How does a binder hold on to a helical surface where greasy and charged side chains lie side by side? That is the problem posed by this site on a MaoC family dehydratase from Labrys, where alanines and leucines sit among glutamate, arginine and lysine.

Target sequence: MKYFEDLAIGDIDEIGAFTFSAESIKRFARDYDPQRFHVDEAAAEASLYGGLIASGWQVAAIWMKLMVAHQETEVARAKLLGKPVVKLGPSPGFRNMVWAKPVRPGDTLRYSVEITAKKESASRPEWGIVSMLSSALNQHGEQAFKFDGVVFWERRA

Starting binder, an 80-residue minibinder: NLLLDFAKKYLNKKSFKKFKKAFKKFAKLAKKGLDEKGMKEKAEKLIKKVRKINKDGKLDVEKFKRFLKVYIEVLFSENN

This is the structural model for those sequences.
Amino acid sequence: MKYFEDLAIGDIDEIGAFTFSAESIKRFARDYDPQRFHVDEAAAEASLYGGLIASGWQVAAIWMKLMVAHQETEVARAKLLGKPVVKLGPSPGFRNMVWAKPVRPGDTLRYSVEITAKKESASRPEWGIVSMLSSALNQHGEQAFKFDGVVFWERRA
Amino acid sequence: NLLLDFAKKYLNKKSFKKFKKAFKKFAKLAKKGLDEKGMKEKAEKLIKKVRKINKDGKLDVEKFKRFLKVYIEVLFSENN
Repeated sequence: MKYFEDLAIGDIDEIGAFTFSAESIKRFARDYDPQRFHVDEAAAEASLYGGLIASGWQVAAIWMKLMVAHQETEVARAKLLGKPVVKLGPSPGFRNMVWAKPVRPGDTLRYSVEITAKKESASRPEWGIVSMLSSALNQHGEQAFKFDGVVFWERRA
Repeated sequence: NLLLDFAKKYLNKKSFKKFKKAFKKFAKLAKKGLDEKGMKEKAEKLIKKVRKINKDGKLDVEKFKRFLKVYIEVLFSENN
């Protein structure tokens, strides 16, 4: 993981992939988004969607799961290489979240994060402010999910 | 070592001793000239052993697998 100064606009990290099974879709939905077309295959078949689809919130939750695992891996890499661990600060939120395509049983989403802007923080000089585009492509190369995020990023001391 | 520290945190004393012995044997294979492909193959055996000794389930085996993968990648990186 690079310090703020070493980030280049256009840098892309692939943070991982996830294959959505019918079982995983229904399990998530029962707890967090129990709309009939997410929990009941027969009801989903009869619906506007023509079959079971994943909750958009599951698609977003998987992004967070993969991002955490990716960050843990990068921390581990830095420690094994004897390099400093670059810290990430809080994220104030996201904008422009879009679920552009249904995600169905058997679909695999591949998630990535692109650096889209960076600026120094005048009020918090130990941090930079990094803008990122997060997105997921399905197995056909179609974008199913995206959002714009912001995170505080440790600067070189 | 990161993997030893991770295992020590979550395995009991008896299980950690078994892990430490197995991990040292595994790491020694690279010093004896086993290539990256061979180390990845031997890693599967180490993961099976970790599943056996992780009787109370306190060690996150999926996280261990990710760390073991990174360990192998670092061993064979140009910047090693």

The binder begins with Leu2 from its first helix, and Phe67, Val70, Tyr71 and Val74 from its fourth, against a target stretch running from Thr73 to Leu81. Binder Lys63 and Arg66 form salt bridges with target Glu72, and binder Glu73 with target Arg77. Every structure and outcome here is inferred from a computer model, and none is measured. Each step edits the best design so far and is compared with it.

What happens if binder Leu2 goes to Tyr?

Prediction: The design ranks higher, and the edit is kept. Leucine touches target Ala76 and Leu80; tyrosine holds these and also reaches Lys79, plausibly because its ring can lie along the lysine's hydrocarbon stem. Binder Leu3 also settles against target Leu80, while binder Val70 loses target Thr73.

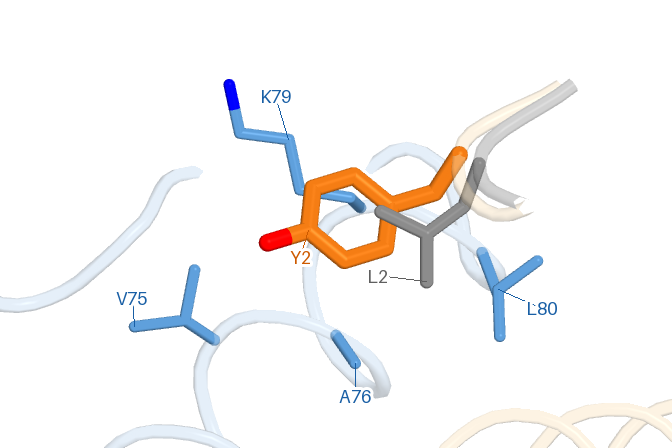
Leu2 to Tyr beside target Val75, Ala76, Lys79 and Leu80, with the old side chain gray, the new one orange and target residues blue. Only one of the repeated predictions is pictured each time, with dashes for its possible hydrogen bonds; the description keeps to bonds found in a majority of the models.

What about Leu3 to Lys together with Val70 to Leu?

Prediction: This pair ranks far lower, with no reliable bound arrangement. Both original residues rest on target Leu80, and Val70 also meets target Arg77. A charge beside leucine or extra bulk at position 70 could be responsible.

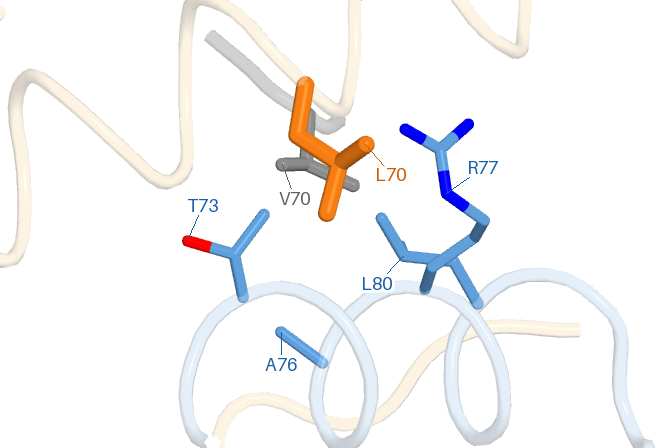
Val70 to Leu near target Thr73, Ala76, Arg77 and Leu80.

Suppose we change Arg66 to Tyr and Phe67 to Ile?

Prediction: Predicted binding is much weaker, and the model cannot place the binder with confidence. Arg66 touches target Ala69 and pairs with Glu72, while Phe67 covers target Glu72 and Ala76. A positive charge and a flat ring disappear together, so we cannot divide the blame.

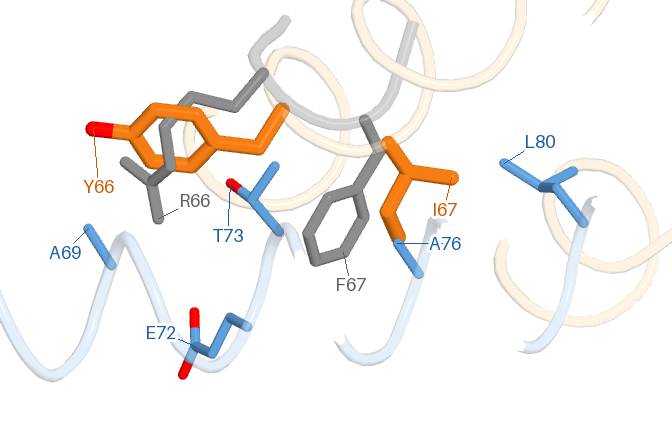
Arg66 to Tyr and Phe67 to Ile near target Ala69, Glu72, Thr73, Ala76 and Leu80.

And Arg66 to Glu on its own?

Prediction: The edit is computed to be strongly unfavorable, leaving no trustworthy complex. A shorter, negative side chain replaces the partner of target Glu72. Repulsion may contribute, as may the loss of arginine's reach.

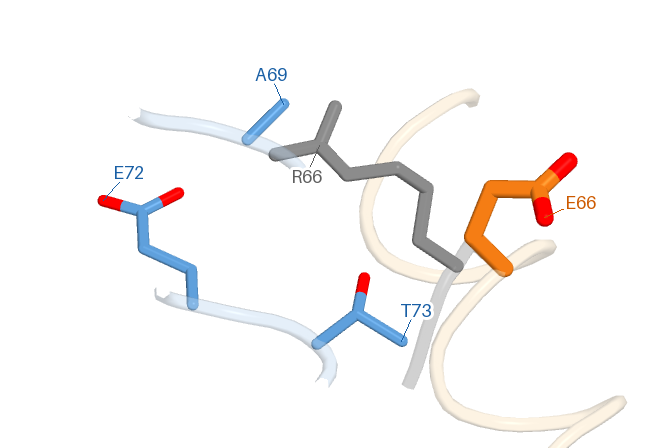
Arg66 to Glu near target Ala69, Glu72 and Thr73.

How does Tyr71 to Lys fare?

Prediction: It ranks far lower, and the binder's placement becomes uncertain. Tyrosine lies against target Leu80, and a flexible, charged lysine is probably a poor substitute for that broad ring.

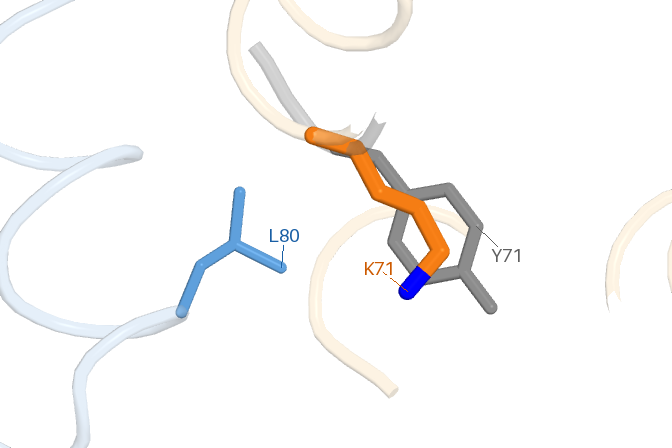
Tyr71 to Lys beside target Leu80.

What follows from Arg66 to Val with Val74 to Tyr?

Prediction: Predicted binding weakens sharply, and no dependable docking emerges. Valine at 66 cannot form arginine's salt bridge. Binder Val74 sits against target Leu80 and Leu81, where tyrosine may be too large, though either edit could account for the result.

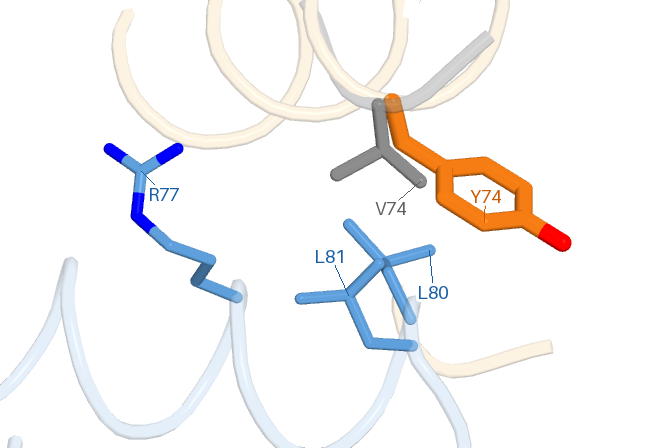
Val74 to Tyr, laid onto the earlier design's pose, near target Arg77, Leu80 and Leu81.

What do Asn1 to His and Tyr71 to Gly do?

Prediction: Together they are computed to be highly unfavorable, with no convincing bound structure. Binder Asn1, in a loop, only grazes target Leu80. Glycine is the likelier culprit, since it removes the ring that covers that leucine and tends to loosen a helix.

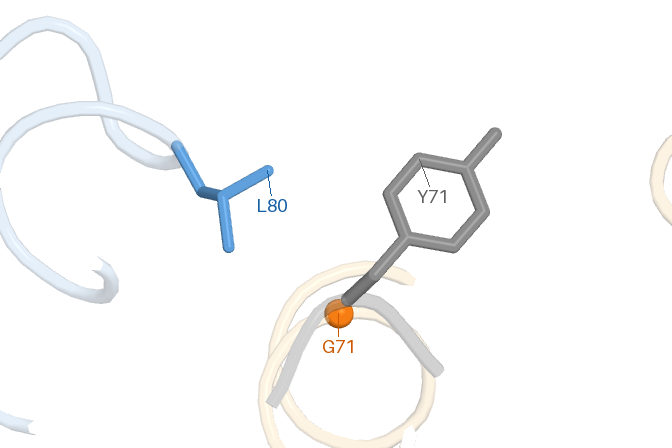
Tyr71 to Gly beside target Leu80.

What if Tyr71 to Lys comes with Glu73 to Ile?

Prediction: The design ranks far lower and has no settled position on the target. Isoleucine cannot keep binder Glu73's salt bridge to target Arg77. But Lys71 alone already causes a large drop, so we learn little about that bridge's worth.

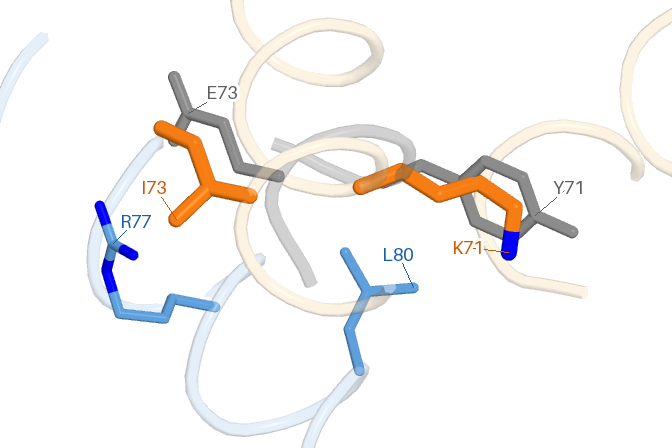
Tyr71 to Lys and Glu73 to Ile near target Arg77 and Leu80.

Where do Tyr2 to Phe and Tyr71 to Val take us?

Prediction: Predicted binding is weaker. Phe2 keeps target Ala76 and Leu80 but misses Lys79, and Val71 still touches Leu80. Binder Leu3 and Val70 both lose that leucine, although Val70 regains target Thr73. Nonpolar replacements seem able to preserve a complex while covering the site less well.

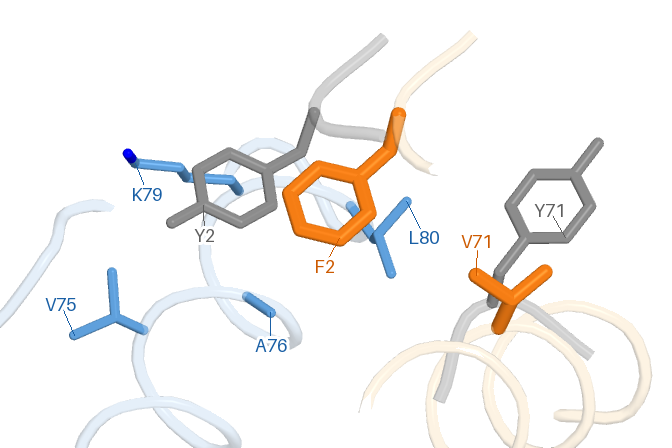
Tyr2 to Phe and Tyr71 to Val near target Val75, Ala76, Lys79 and Leu80.

How about Arg66 to Ser, along with Asn80 to Lys at the binder's tail?

Prediction: The variant ranks far lower. Serine merely brushes target Thr73, giving up arginine's contacts with Ala69 and Glu72, and binder Val70 slips off target Leu80. The tail residue makes no lasting contact in either form, which points toward the loss of arginine as the cause.

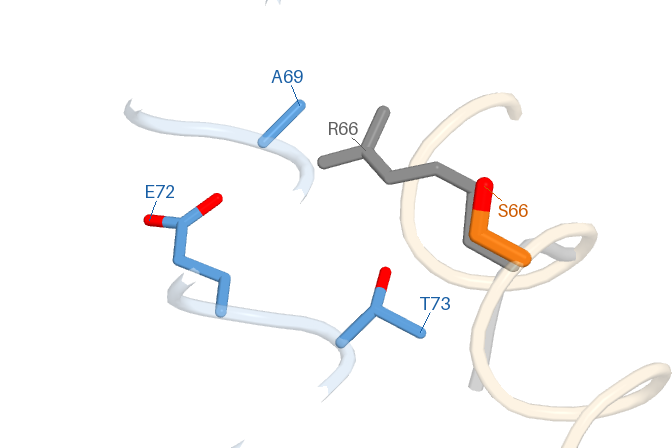
Arg66 to Ser near target Ala69, Glu72 and Thr73.

What comes of Lys32 to Leu and Lys63 to Leu?

Prediction: Predicted binding is stronger, and both edits are carried forward. Leu63 trades lysine's salt bridge to target Glu72 for packing against Ala69 and Glu72. Binder Arg66 also gives up its bridge, and now hydrogen bonds to the backbone of target Ile15, in a strand. Binder Arg66 and Phe67 both gain target Thr73, while Val70 loses target Leu80.

Close packing and a backbone hydrogen bond may be worth more here than salt bridges, which compete with water. Position 32, in the binder's second helix, stays off the target, but its share of the gain is not isolated.

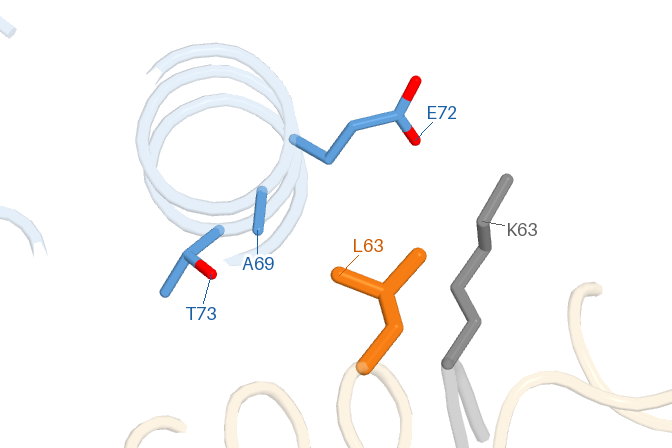
Lys63 to Leu near target Ala69, Glu72 and Thr73.

What is the effect of Val74 to Ile with Ser77 to Lys?

Prediction: The pair is computed to be favorable and joins the best design so far. Ile74 meets target Leu80 and Leu81 just as valine does, and binder position 77, in a loop, has no steady contact before or after. Isoleucine's extra carbon may fit the leucines more snugly, but the contacts alone do not explain the gain.

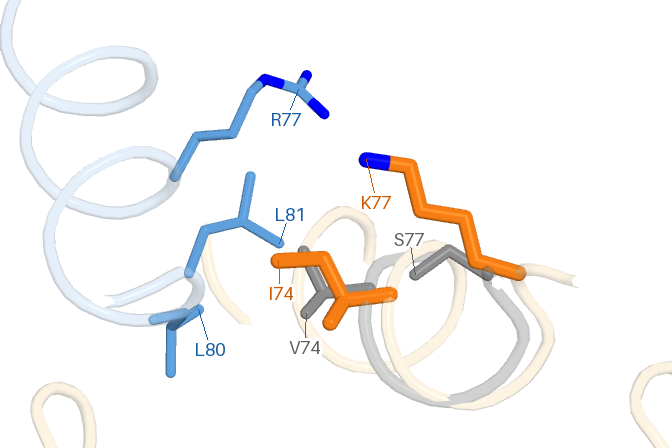
Val74 to Ile and Ser77 to Lys near target Arg77, Leu80 and Leu81.

What would Leu3 to Met and Phe67 to Asp do?

Prediction: The design ranks far lower, and the model finds no credible complex. Methionine keeps the greasy character of Leu3, which touches target Leu80. Aspartate seems more disruptive, putting a negative charge where Phe67 covers target Glu72, Thr73 and Ala76.

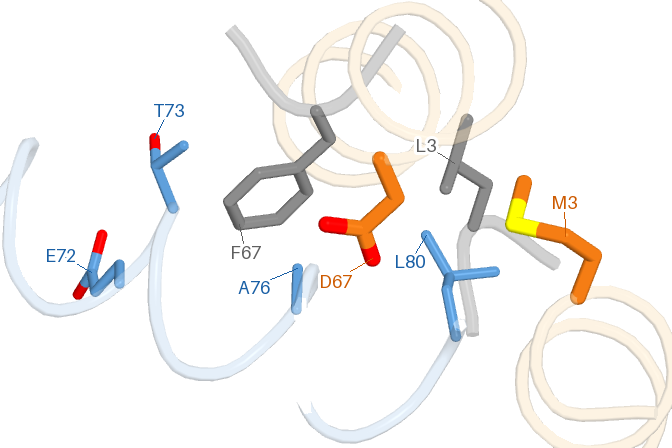
Leu3 to Met and Phe67 to Asp near target Glu72, Thr73, Ala76 and Leu80.

And Phe67 to Tyr, paired with Ile74 to Tyr?

Prediction: Predicted binding is far weaker, with the docking left in doubt. Position 67 gains a hydroxyl that may find no room or partner against the target helix. Position 74 again brings a large ring to target Leu80 and Leu81. Either could spoil the fit.

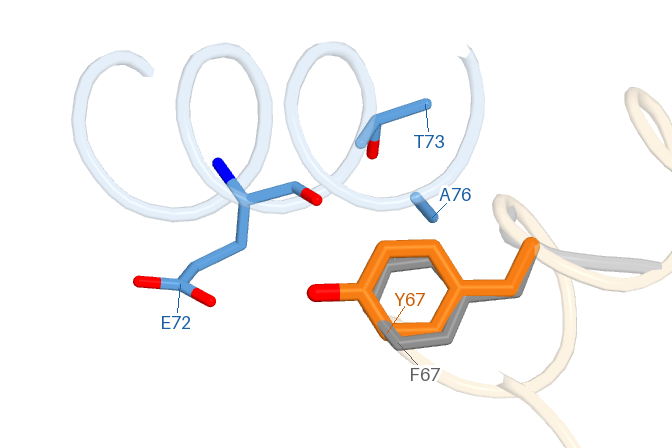
Phe67 to Tyr, laid onto the earlier design's pose, near target Glu72, Thr73 and Ala76.

How do Phe67 to Trp and Lys77 to Tyr compare?

Prediction: These edits are computed to be very unfavorable, and no reliable structure of the complex results. Binder Lys77 has no stable target contact to lose, so suspicion falls on tryptophan, which may be too wide for phenylalanine's place over target Thr73 and Ala76.

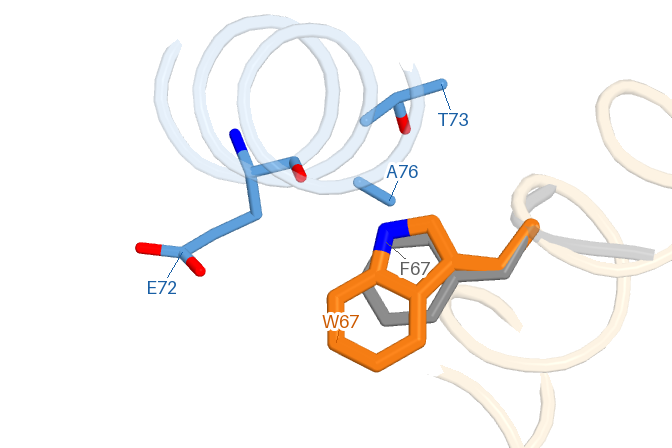
Phe67 to Trp, laid onto the earlier design's pose, near target Glu72, Thr73 and Ala76.

What happens with Tyr2 to Phe and Arg66 to Leu?

Prediction: The variant ranks far lower and cannot be confidently positioned. Position 2 loses its hydroxyl, and leucine's side chain cannot make Arg66's hydrogen bond to target Ile15. Phe2 appeared earlier in a milder decline, suggesting that losing arginine matters more.

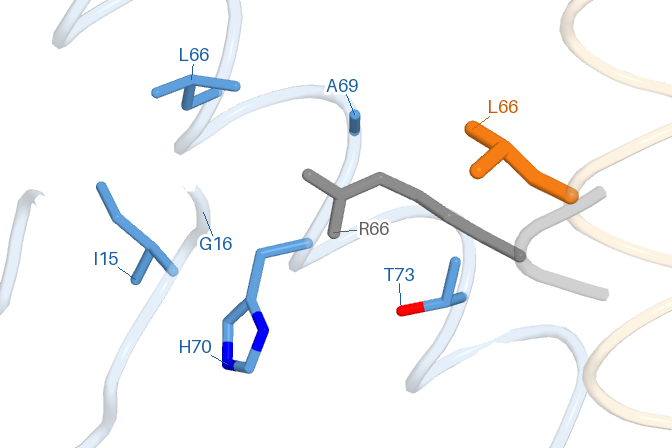
Arg66 to Leu near target Ile15, Gly16, Leu66, Ala69, His70 and Thr73.

The best design overall carries Leu2 to Tyr, Lys32 to Leu, Lys63 to Leu, Val74 to Ile and Ser77 to Lys. It ranks far higher than the start, and its interface is predicted with confidence.

Final binder: NYLLDFAKKYLNKKSFKKFKKAFKKFAKLAKLGLDEKGMKEKAEKLIKKVRKINKDGKLDVELFKRFLKVYIEILFKENN

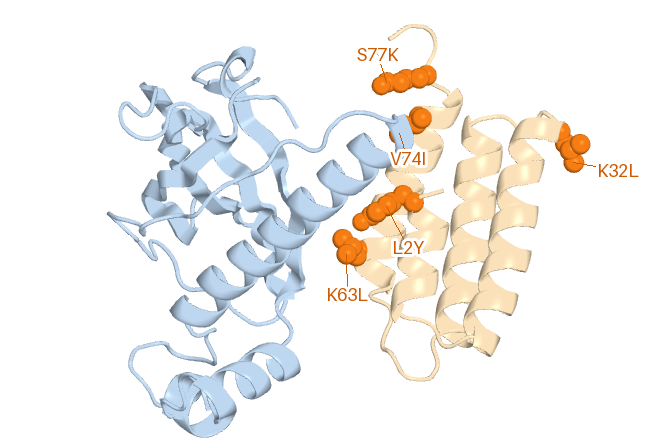
The whole final complex, with the target pale blue, the binder pale orange and side chains that differ from the start as orange spheres.

So what does this target want? The predictions favor nonpolar cover around target Leu80, supplied by binder Tyr2, Leu3, Tyr71 and Ile74, with Tyr2 extending to target Lys79 and Ile74 to Leu81. Farther along the helix, they favor binder Leu63 against target Ala69 and Glu72, Phe67 over Thr73 and Ala76, and Arg66, long and polar enough to reach the backbone of Ile15. Binder Val70 and Glu73 meet target Arg77 through packing and a salt bridge, though neither is tested alone.

The clearest things to avoid in these predictions are glutamate at binder position 66 and lysine at 71. Every other replacement of Arg66, Phe67 or Tyr71 also ranks lower, as does tyrosine at 74, but those lessons are less certain because each comes with a second edit.